The target was the DUF1830 domain-containing protein from Nodosilinea.

Target sequence: MAYILSLLATESPTKSTPPLLCYHINDTCTTQIVRVMRASVCHFERIIFAGERILFEAFPDSYLEISSSLLGETLTSQIACRLLQVSEWAEA

Starting nanobody, numbered sequentially along the chain: EVQLVESGGGQVETGGSLRLSCQASGSTSSIEFMAWFRQRPGKEREFVATIFLDNGEATYGSSVKGRFTISRDNAKSTVYLQMNSLKPEDTAVYYCYAFYNSRPSWGQGTQVTVSS

Predicted structure:
């Protein structure tokens, strides 16, 4: 399953820093809630079921907040969107 | 491994159109999505358009939305970028990209020049 998002409707004040194309896959067996965050402001929120993946745009200083529930506890982690960008992956 | 060959670049006047093609070969059944990136003179490489090969779902960078269209022909393992209403700031080397088994594959790039 695949899902493509475009999250950037606001023009950047800087003309030299384009948004990044980022990739995330929920490779767990739990449902995730993901949020694209910048300066603690949530720009987008989405439910990502197990095995689903998204492509999304993000500014380089954004992070992805990932929340899931396991055994009644909410687990939250954060990943800088720079680490999710598809264009910076080196050839193996 | 996946190999990508771009074609269709060239020179065109402002307001004109060009169509880029990218043909994939090799392990093409493993490609999840393909994309176009570009690098304008003096700028970092930037996203232009992407398409998932299984369902044809596509999205675009904000600077090209409404002017560019990405499409696919899975029988030919080829994606296209239709570029309309071209502007001088669209001048760049355009790169085809494929995401395959969690790994990138890049084309060699094709020059697009938009004259005023």
């Amino acid at each position: 399953m695949a899902y493509i998002l475009s999250l950037l409707a606001t023009e950047s004040p800087t003309k030299s820093t384009p948004p990044l194309l980022c990739y995330h896959i929920n490779d767990t067996c739990t449902t995730q809630i993901v949020r694209v965050m910048r300066a603690s402001v949530c720009h987008f929120e989405r439910i990502i079921f197990a095995g689903e993946r998204i492509l999304f745009e993000a500014f380089p200083d954004s992070y992805l907040e990932i929340s899931s529930s396991l055994l009644g506890e909410t687990l939250t982690s954060q990943i800088a969107c720079r680490l999710l960008q598809v264009s910076e992956w080196a050839e193996a | 491994e996946v190999q990508l060959v771009e074609s269709g670049g060239g020179q065109v006047e402002t307001g004109g159109s060009l169509r880029l093609s990218c043909q994939a070969s090799g392990s093409t059944s493993s490609i999840e999505f393909m994309a176009w990136f570009r690098q304008r003179p003096g700028k970092e490489r930037e996203f232009v358009a992407t398409i998932f090969l299984d369902n044809g779902e596509a999205t675009y960078g904000s600077s090209v939305k409404g002017r560019f269209t990405i499409s696919r022909d899975n029988a030919k393992s080829t994606v296209y970028l239709q570029m309309n209403s071209l502007k001088p700031e669209d001048t760049a080397v355009y790169y085809c990209y494929a995401f395959y088994n969690s790994r990138p594959s890049w084309g060699q790039g094709t020059q697009v020049t938009v004259s005023s």

Every structure and every change in binding described here was computed, and none was measured.

The first trial was E32K+F52R. The binder's Glu32, in CDR1, had a hydrogen bond to target Tyr23 and a salt bridge to Arg53, while its Phe52, in CDR2, lay against target Ala2, Tyr3, Ile4 and Leu55. Swapped into the starting baseline, the pair severely impaired predicted binding. No reliable pose emerged. Lysine may have repelled the target's arginine, or arginine may have suited the greasy patch poorly.

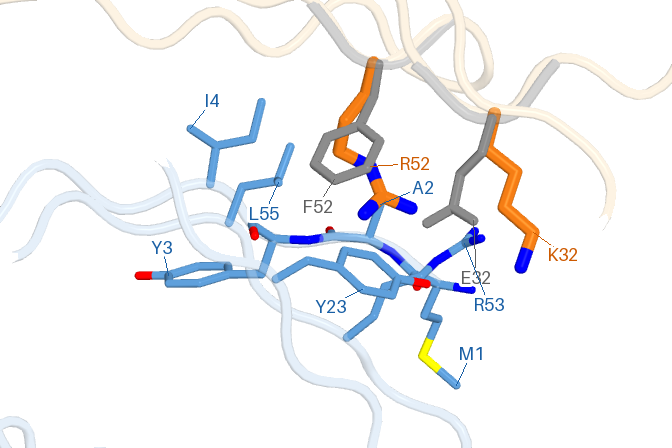
E32K+F52R laid onto the earlier pose near target Tyr3, Tyr23, Arg53 and Leu55, with old side chains gray, new ones orange and target residues blue. Throughout, dashed lines are the polar contacts of just the one model drawn; the text goes by what most predictions agree on, which may be fewer bonds.

Next came F52L+F99Y, changing that same CDR2 ring and the CDR3 ring that rested on target Tyr23 and Trp89. With these introduced, predicted binding improved, and the pair entered the baseline. Tyr99 kept both aromatic partners, whereas Leu52 only grazed target Leu55. The contacts did not explain the gain.

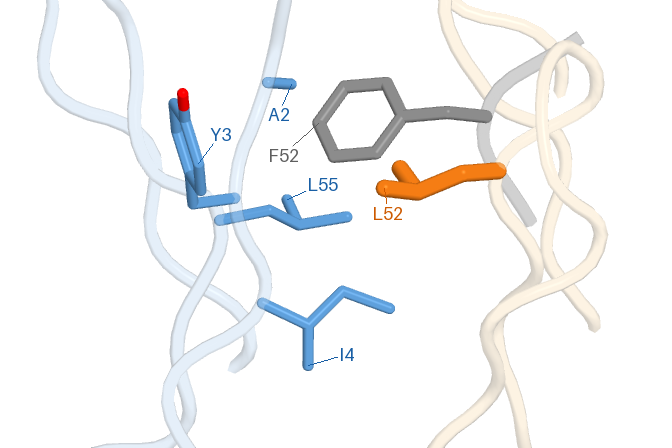
F52L beside target Ala2, Tyr3, Ile4 and Leu55.

In T59R+S105E, CDR2's Thr59 had only brushed target Glu57, and CDR3's Ser105 had no steady partner. Against the baseline, this was predicted to be weaker. The pose shifted, with Arg59 reaching target Leu5 and Leu7 and hydrogen-bonding to the Leu5 backbone, while Glu105 found nothing. Placing a charge among leucines may have cost more than the bond returned.

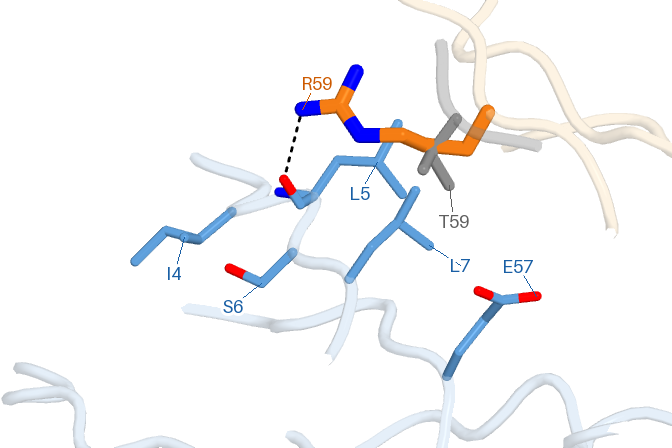
T59R beside target Leu5, Leu7 and Glu57.

L52F+A58T restored the ring where Leu52 had grazed target Leu55 and changed a CDR2 alanine with no steady contact. The swap impaired modelled binding. In a shifted pose, Phe52 met target Tyr23, Arg53 and Leu55, but the binder's Tyr99 lost target Trp89. Perhaps the CDR2 gains came at CDR3's expense.

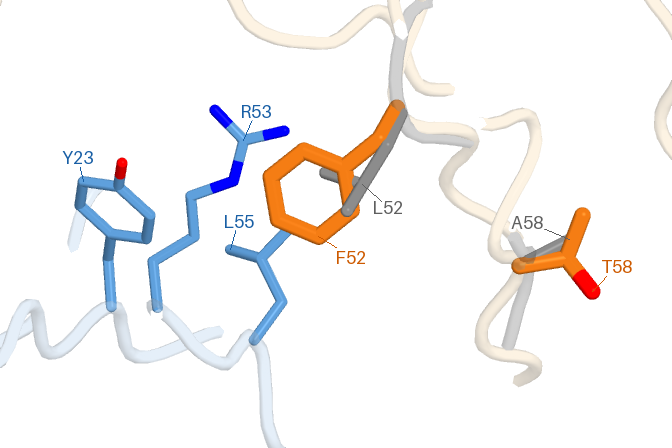
L52F+A58T near target Tyr23, Arg53 and Leu55, with the old binder laid onto the new pose.

E32P+R103T replaced the glutamate bonded to target Tyr23 and Arg53, and a CDR3 arginine touching target Ala92. Once these were introduced, predicted binding weakened sharply. The complex could not be placed with confidence. Proline could make neither of the glutamate's bonds, a plausible cause, though it was not tested alone.

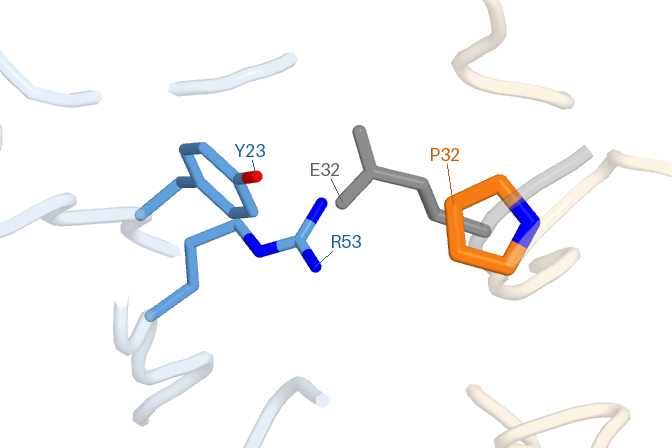
E32P laid onto the earlier pose beside target Tyr23 and Arg53.

T50Y+R103W put large rings where CDR2's Thr50 had touched target Leu21 and Leu55, and where Arg103 had met target Ala92. Compared with the baseline, the prediction was far weaker. Again there was no dependable pose. Tyrosine may have been too bulky for the space by those leucines, though the tryptophan could also have been responsible.

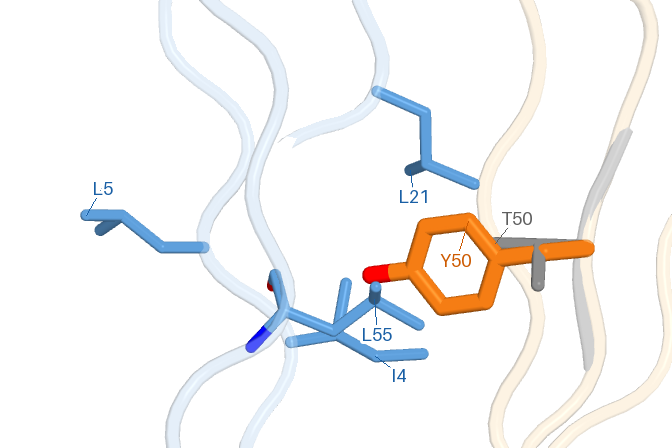
T50Y laid onto the earlier pose near target Leu21 and Leu55.

T59M alone changed the threonine that brushed target Glu57. The swap boosted predicted binding and was carried forward. Met59 lay against target Leu7, Ala9, Phe56 and Glu57. A long, flexible, uncharged side chain apparently reached a largely hydrophobic surface that threonine was too short to cover.

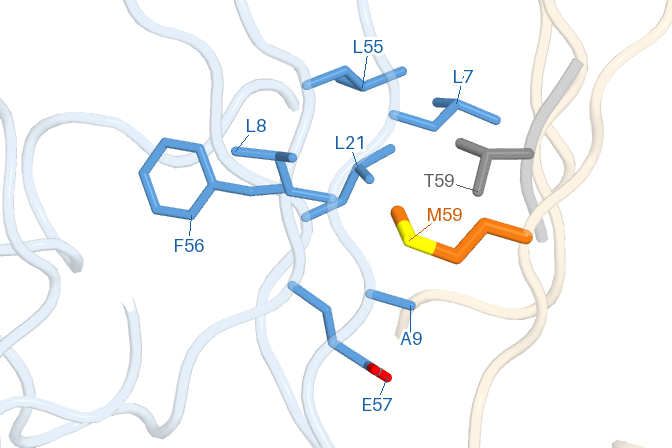
T59M among target Leu7, Ala9, Phe56 and Glu57.

Then came F33Y+Y97D. CDR1's Phe33 had sat among target Leu5, Tyr23, Leu55 and Val86, and CDR3's Tyr97 had leaned on target Val86 and hydrogen-bonded to its backbone. With both introduced, computed binding fell steeply. No trustworthy pose was found. Both mutations added polarity to a greasy area, and burying aspartate would probably be especially costly.

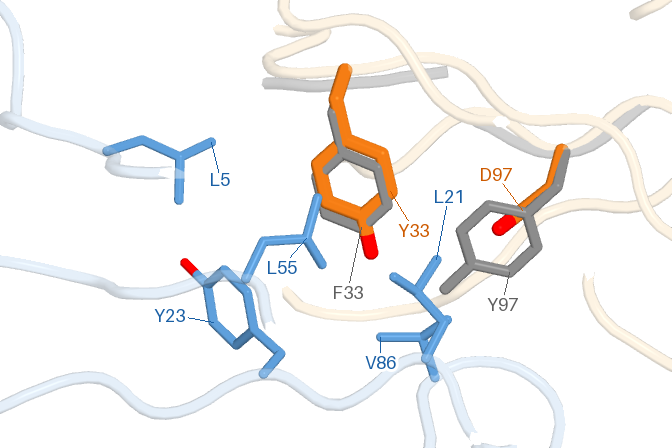
F33Y+Y97D laid onto the earlier pose near target Tyr23, Leu55 and Val86.

In L52F+M59N, the starting point was Leu52, now against target Leu5 and Leu7, and Met59 on its patch around target Phe56. Relative to the baseline, predicted binding was much weaker. The pose moved, Phe52 met target Ala2, Arg53 and Leu55, and Asn59 touched only target Ile4. Tyr99 again lost target Trp89, as it had when this ring last returned. Short, polar asparagine probably could not replace methionine's packing either.

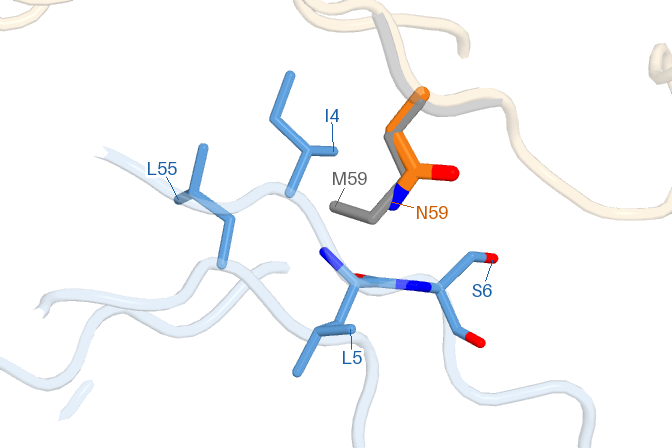
M59N near target Ile4, Leu5 and Ser6, with the old binder laid onto the new pose.

A35P changed a CDR1 alanine that made glancing contact with target Leu21. This swap impaired predicted binding. Pro35 pressed more fully on that leucine, but the binder's Pro104 lost target Ala90 and Glu91. Proline, lacking a backbone hydrogen to donate, may have disturbed the nanobody's own strand.

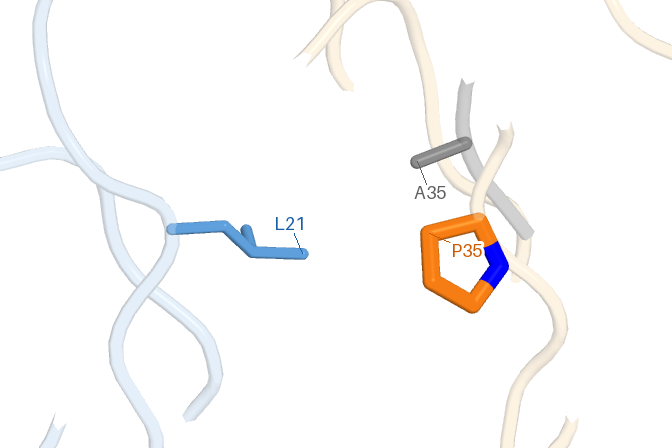
A35P beside target Leu21.

F33W+L53F+Y97F+S102G changed the two rings at target Val86, plus Leu53 in CDR2 and Ser102 in CDR3, neither of which had a steady partner. When these were introduced, modelled binding improved, and all four joined the baseline. Trp33 covered target Leu21, Tyr23, Leu55 and Val86. Phe97 gave up its hydrogen bond but added target Trp89, whose backbone now bonded to the binder's Trp106. Phe53 and Gly102 stayed clear of the target. Broader hydrophobic packing was a likely reason, although no mutation was isolated.

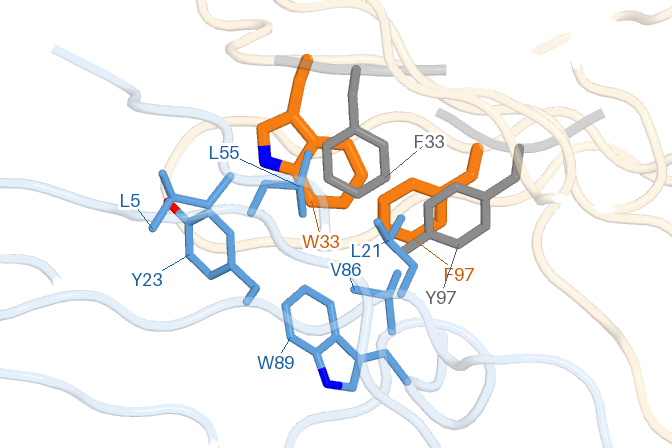
F33W+Y97F among target Leu21, Tyr23, Leu55, Val86 and Trp89.

E32I+M59T replaced the glutamate still bonded to target Tyr23 and Arg53, and the methionine now lying on target Ile4, Ser6 and Phe56. Against the baseline, it was predicted to be far weaker. The pose became uncertain. Threonine undid an earlier gain, and isoleucine removed polar bonds, so both probably contributed.

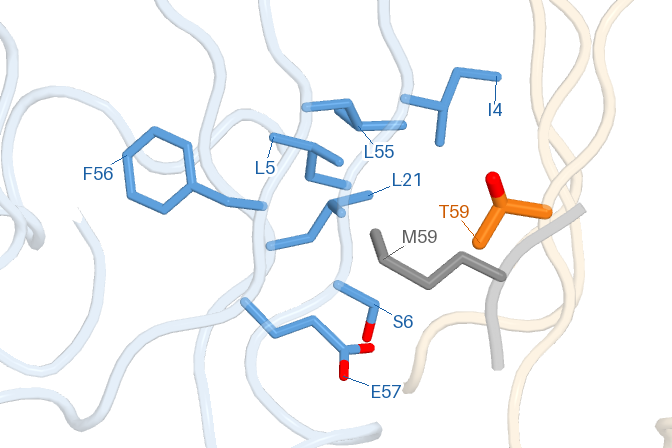
M59T near target Ile4, Ser6 and Phe56.

W33M+S105R changed the tryptophan spanning target Leu21, Tyr23, Leu55 and Val86, and a serine just reaching target Glu91. The swap greatly impaired computed binding. Arg105 formed a salt bridge with that glutamate, but Met33 kept only target Leu55, and Trp106 lost its hydrogen bond. A salt bridge at the edge apparently could not repay the loss of a broad ring.

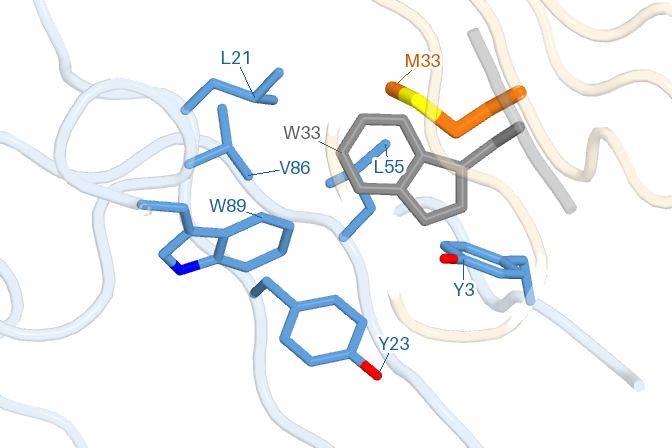
W33M among target Leu21, Tyr23, Leu55 and Val86.

W33F+L52F+A58P+M59T altered that same tryptophan, Leu52 on target Ala2 and Ile4, the unengaged Ala58, and Met59 near target Phe56. With these introduced, predicted binding weakened greatly. In a shifted pose, Phe52 added target Tyr3 and Leu55, but Phe33 kept only target Tyr23 and Leu55, and Thr59 only target Ile4. Pro58 had no steady partner. Shrinking positions 33 and 59 plausibly accounted for much of the loss.

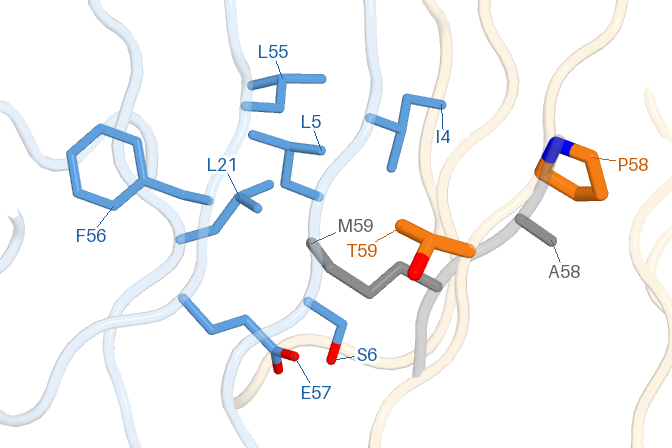
M59T+A58P near target Ile4, Leu5, Ser6 and Phe56.

Y99R+S105I changed the tyrosine resting on target Tyr23 and Trp89, and the serine near target Glu91. Compared with the baseline, the prediction was weaker. Arg99 kept both partners and even hydrogen-bonded to target Tyr23, while Ile105 made no steady contact. The contacts offered no clear explanation.

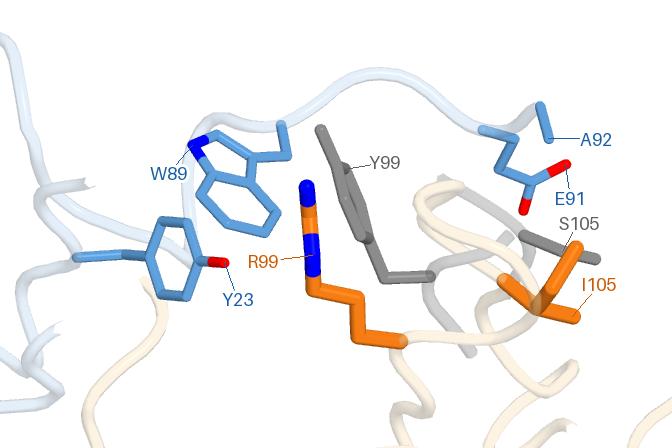
Y99R+S105I near target Tyr23, Trp89 and Glu91.

T50L+A58P changed the threonine against target Leu21 and Leu55, and the unengaged CDR2 alanine. Swapped into the baseline, the pair boosted predicted binding and was kept. Leu50 nestled against target Leu5 and Leu21, and Pro58 grazed target Leu5. The binder's Glu32 and Trp33 both gained hydrogen bonds to target Tyr3, while Trp33 left target Tyr23. Leucine plausibly suited this hydrophobic spot without tyrosine's bulk, though proline may have helped by stiffening the loop.

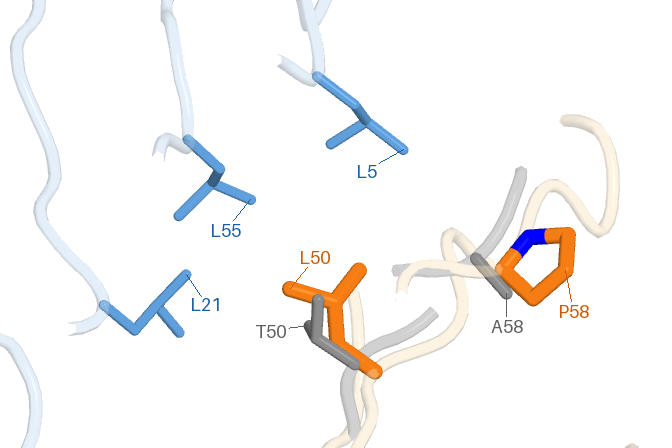
T50L+A58P beside target Leu5, Leu21 and Leu55.

That design was the best overall, with a confidently modelled interface and predicted binding far stronger than at the start. It carried F33W+T50L+F52L+L53F+A58P+T59M+Y97F+F99Y+S102G.

Final sequence: EVQLVESGGGQVETGGSLRLSCQASGSTSSIEWMAWFRQRPGKEREFVALILFDNGEPMYGSSVKGRFTISRDNAKSTVYLQMNSLKPEDTAVYYCFAYYNGRPSWGQGTQVTVSS

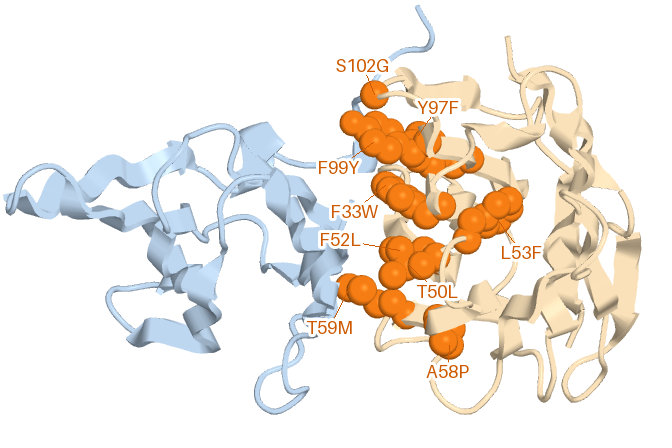
The final complex, with the target pale blue, the binder pale orange and side chains that differ from the start as orange spheres.

So what did this target want? The predictions favored hydrophobic cover for its Leu5, Leu21, Leu55, Val86 and Trp89. On the binder, that meant a broad tryptophan at 33, leucines at 50 and 52, a long methionine at 59, and aromatic rings at 97 and 99. Glutamate stayed at 32, finally bonding to target Tyr3, and the unchanged framework residues Phe37, Phe47 and Trp106 supported the interface.

The predictions disfavored designs that replaced Glu32, shrank Trp33, put proline at 35, placed rings at 50 or 52, or put short polar or charged side chains at 59 or 97. Only the changes T59M and A35P were tested alone, so the rest remained inferences from combinations. Across the trials, the predictions generally favored well-fitted hydrophobic packing over an extra hydrogen bond or salt bridge.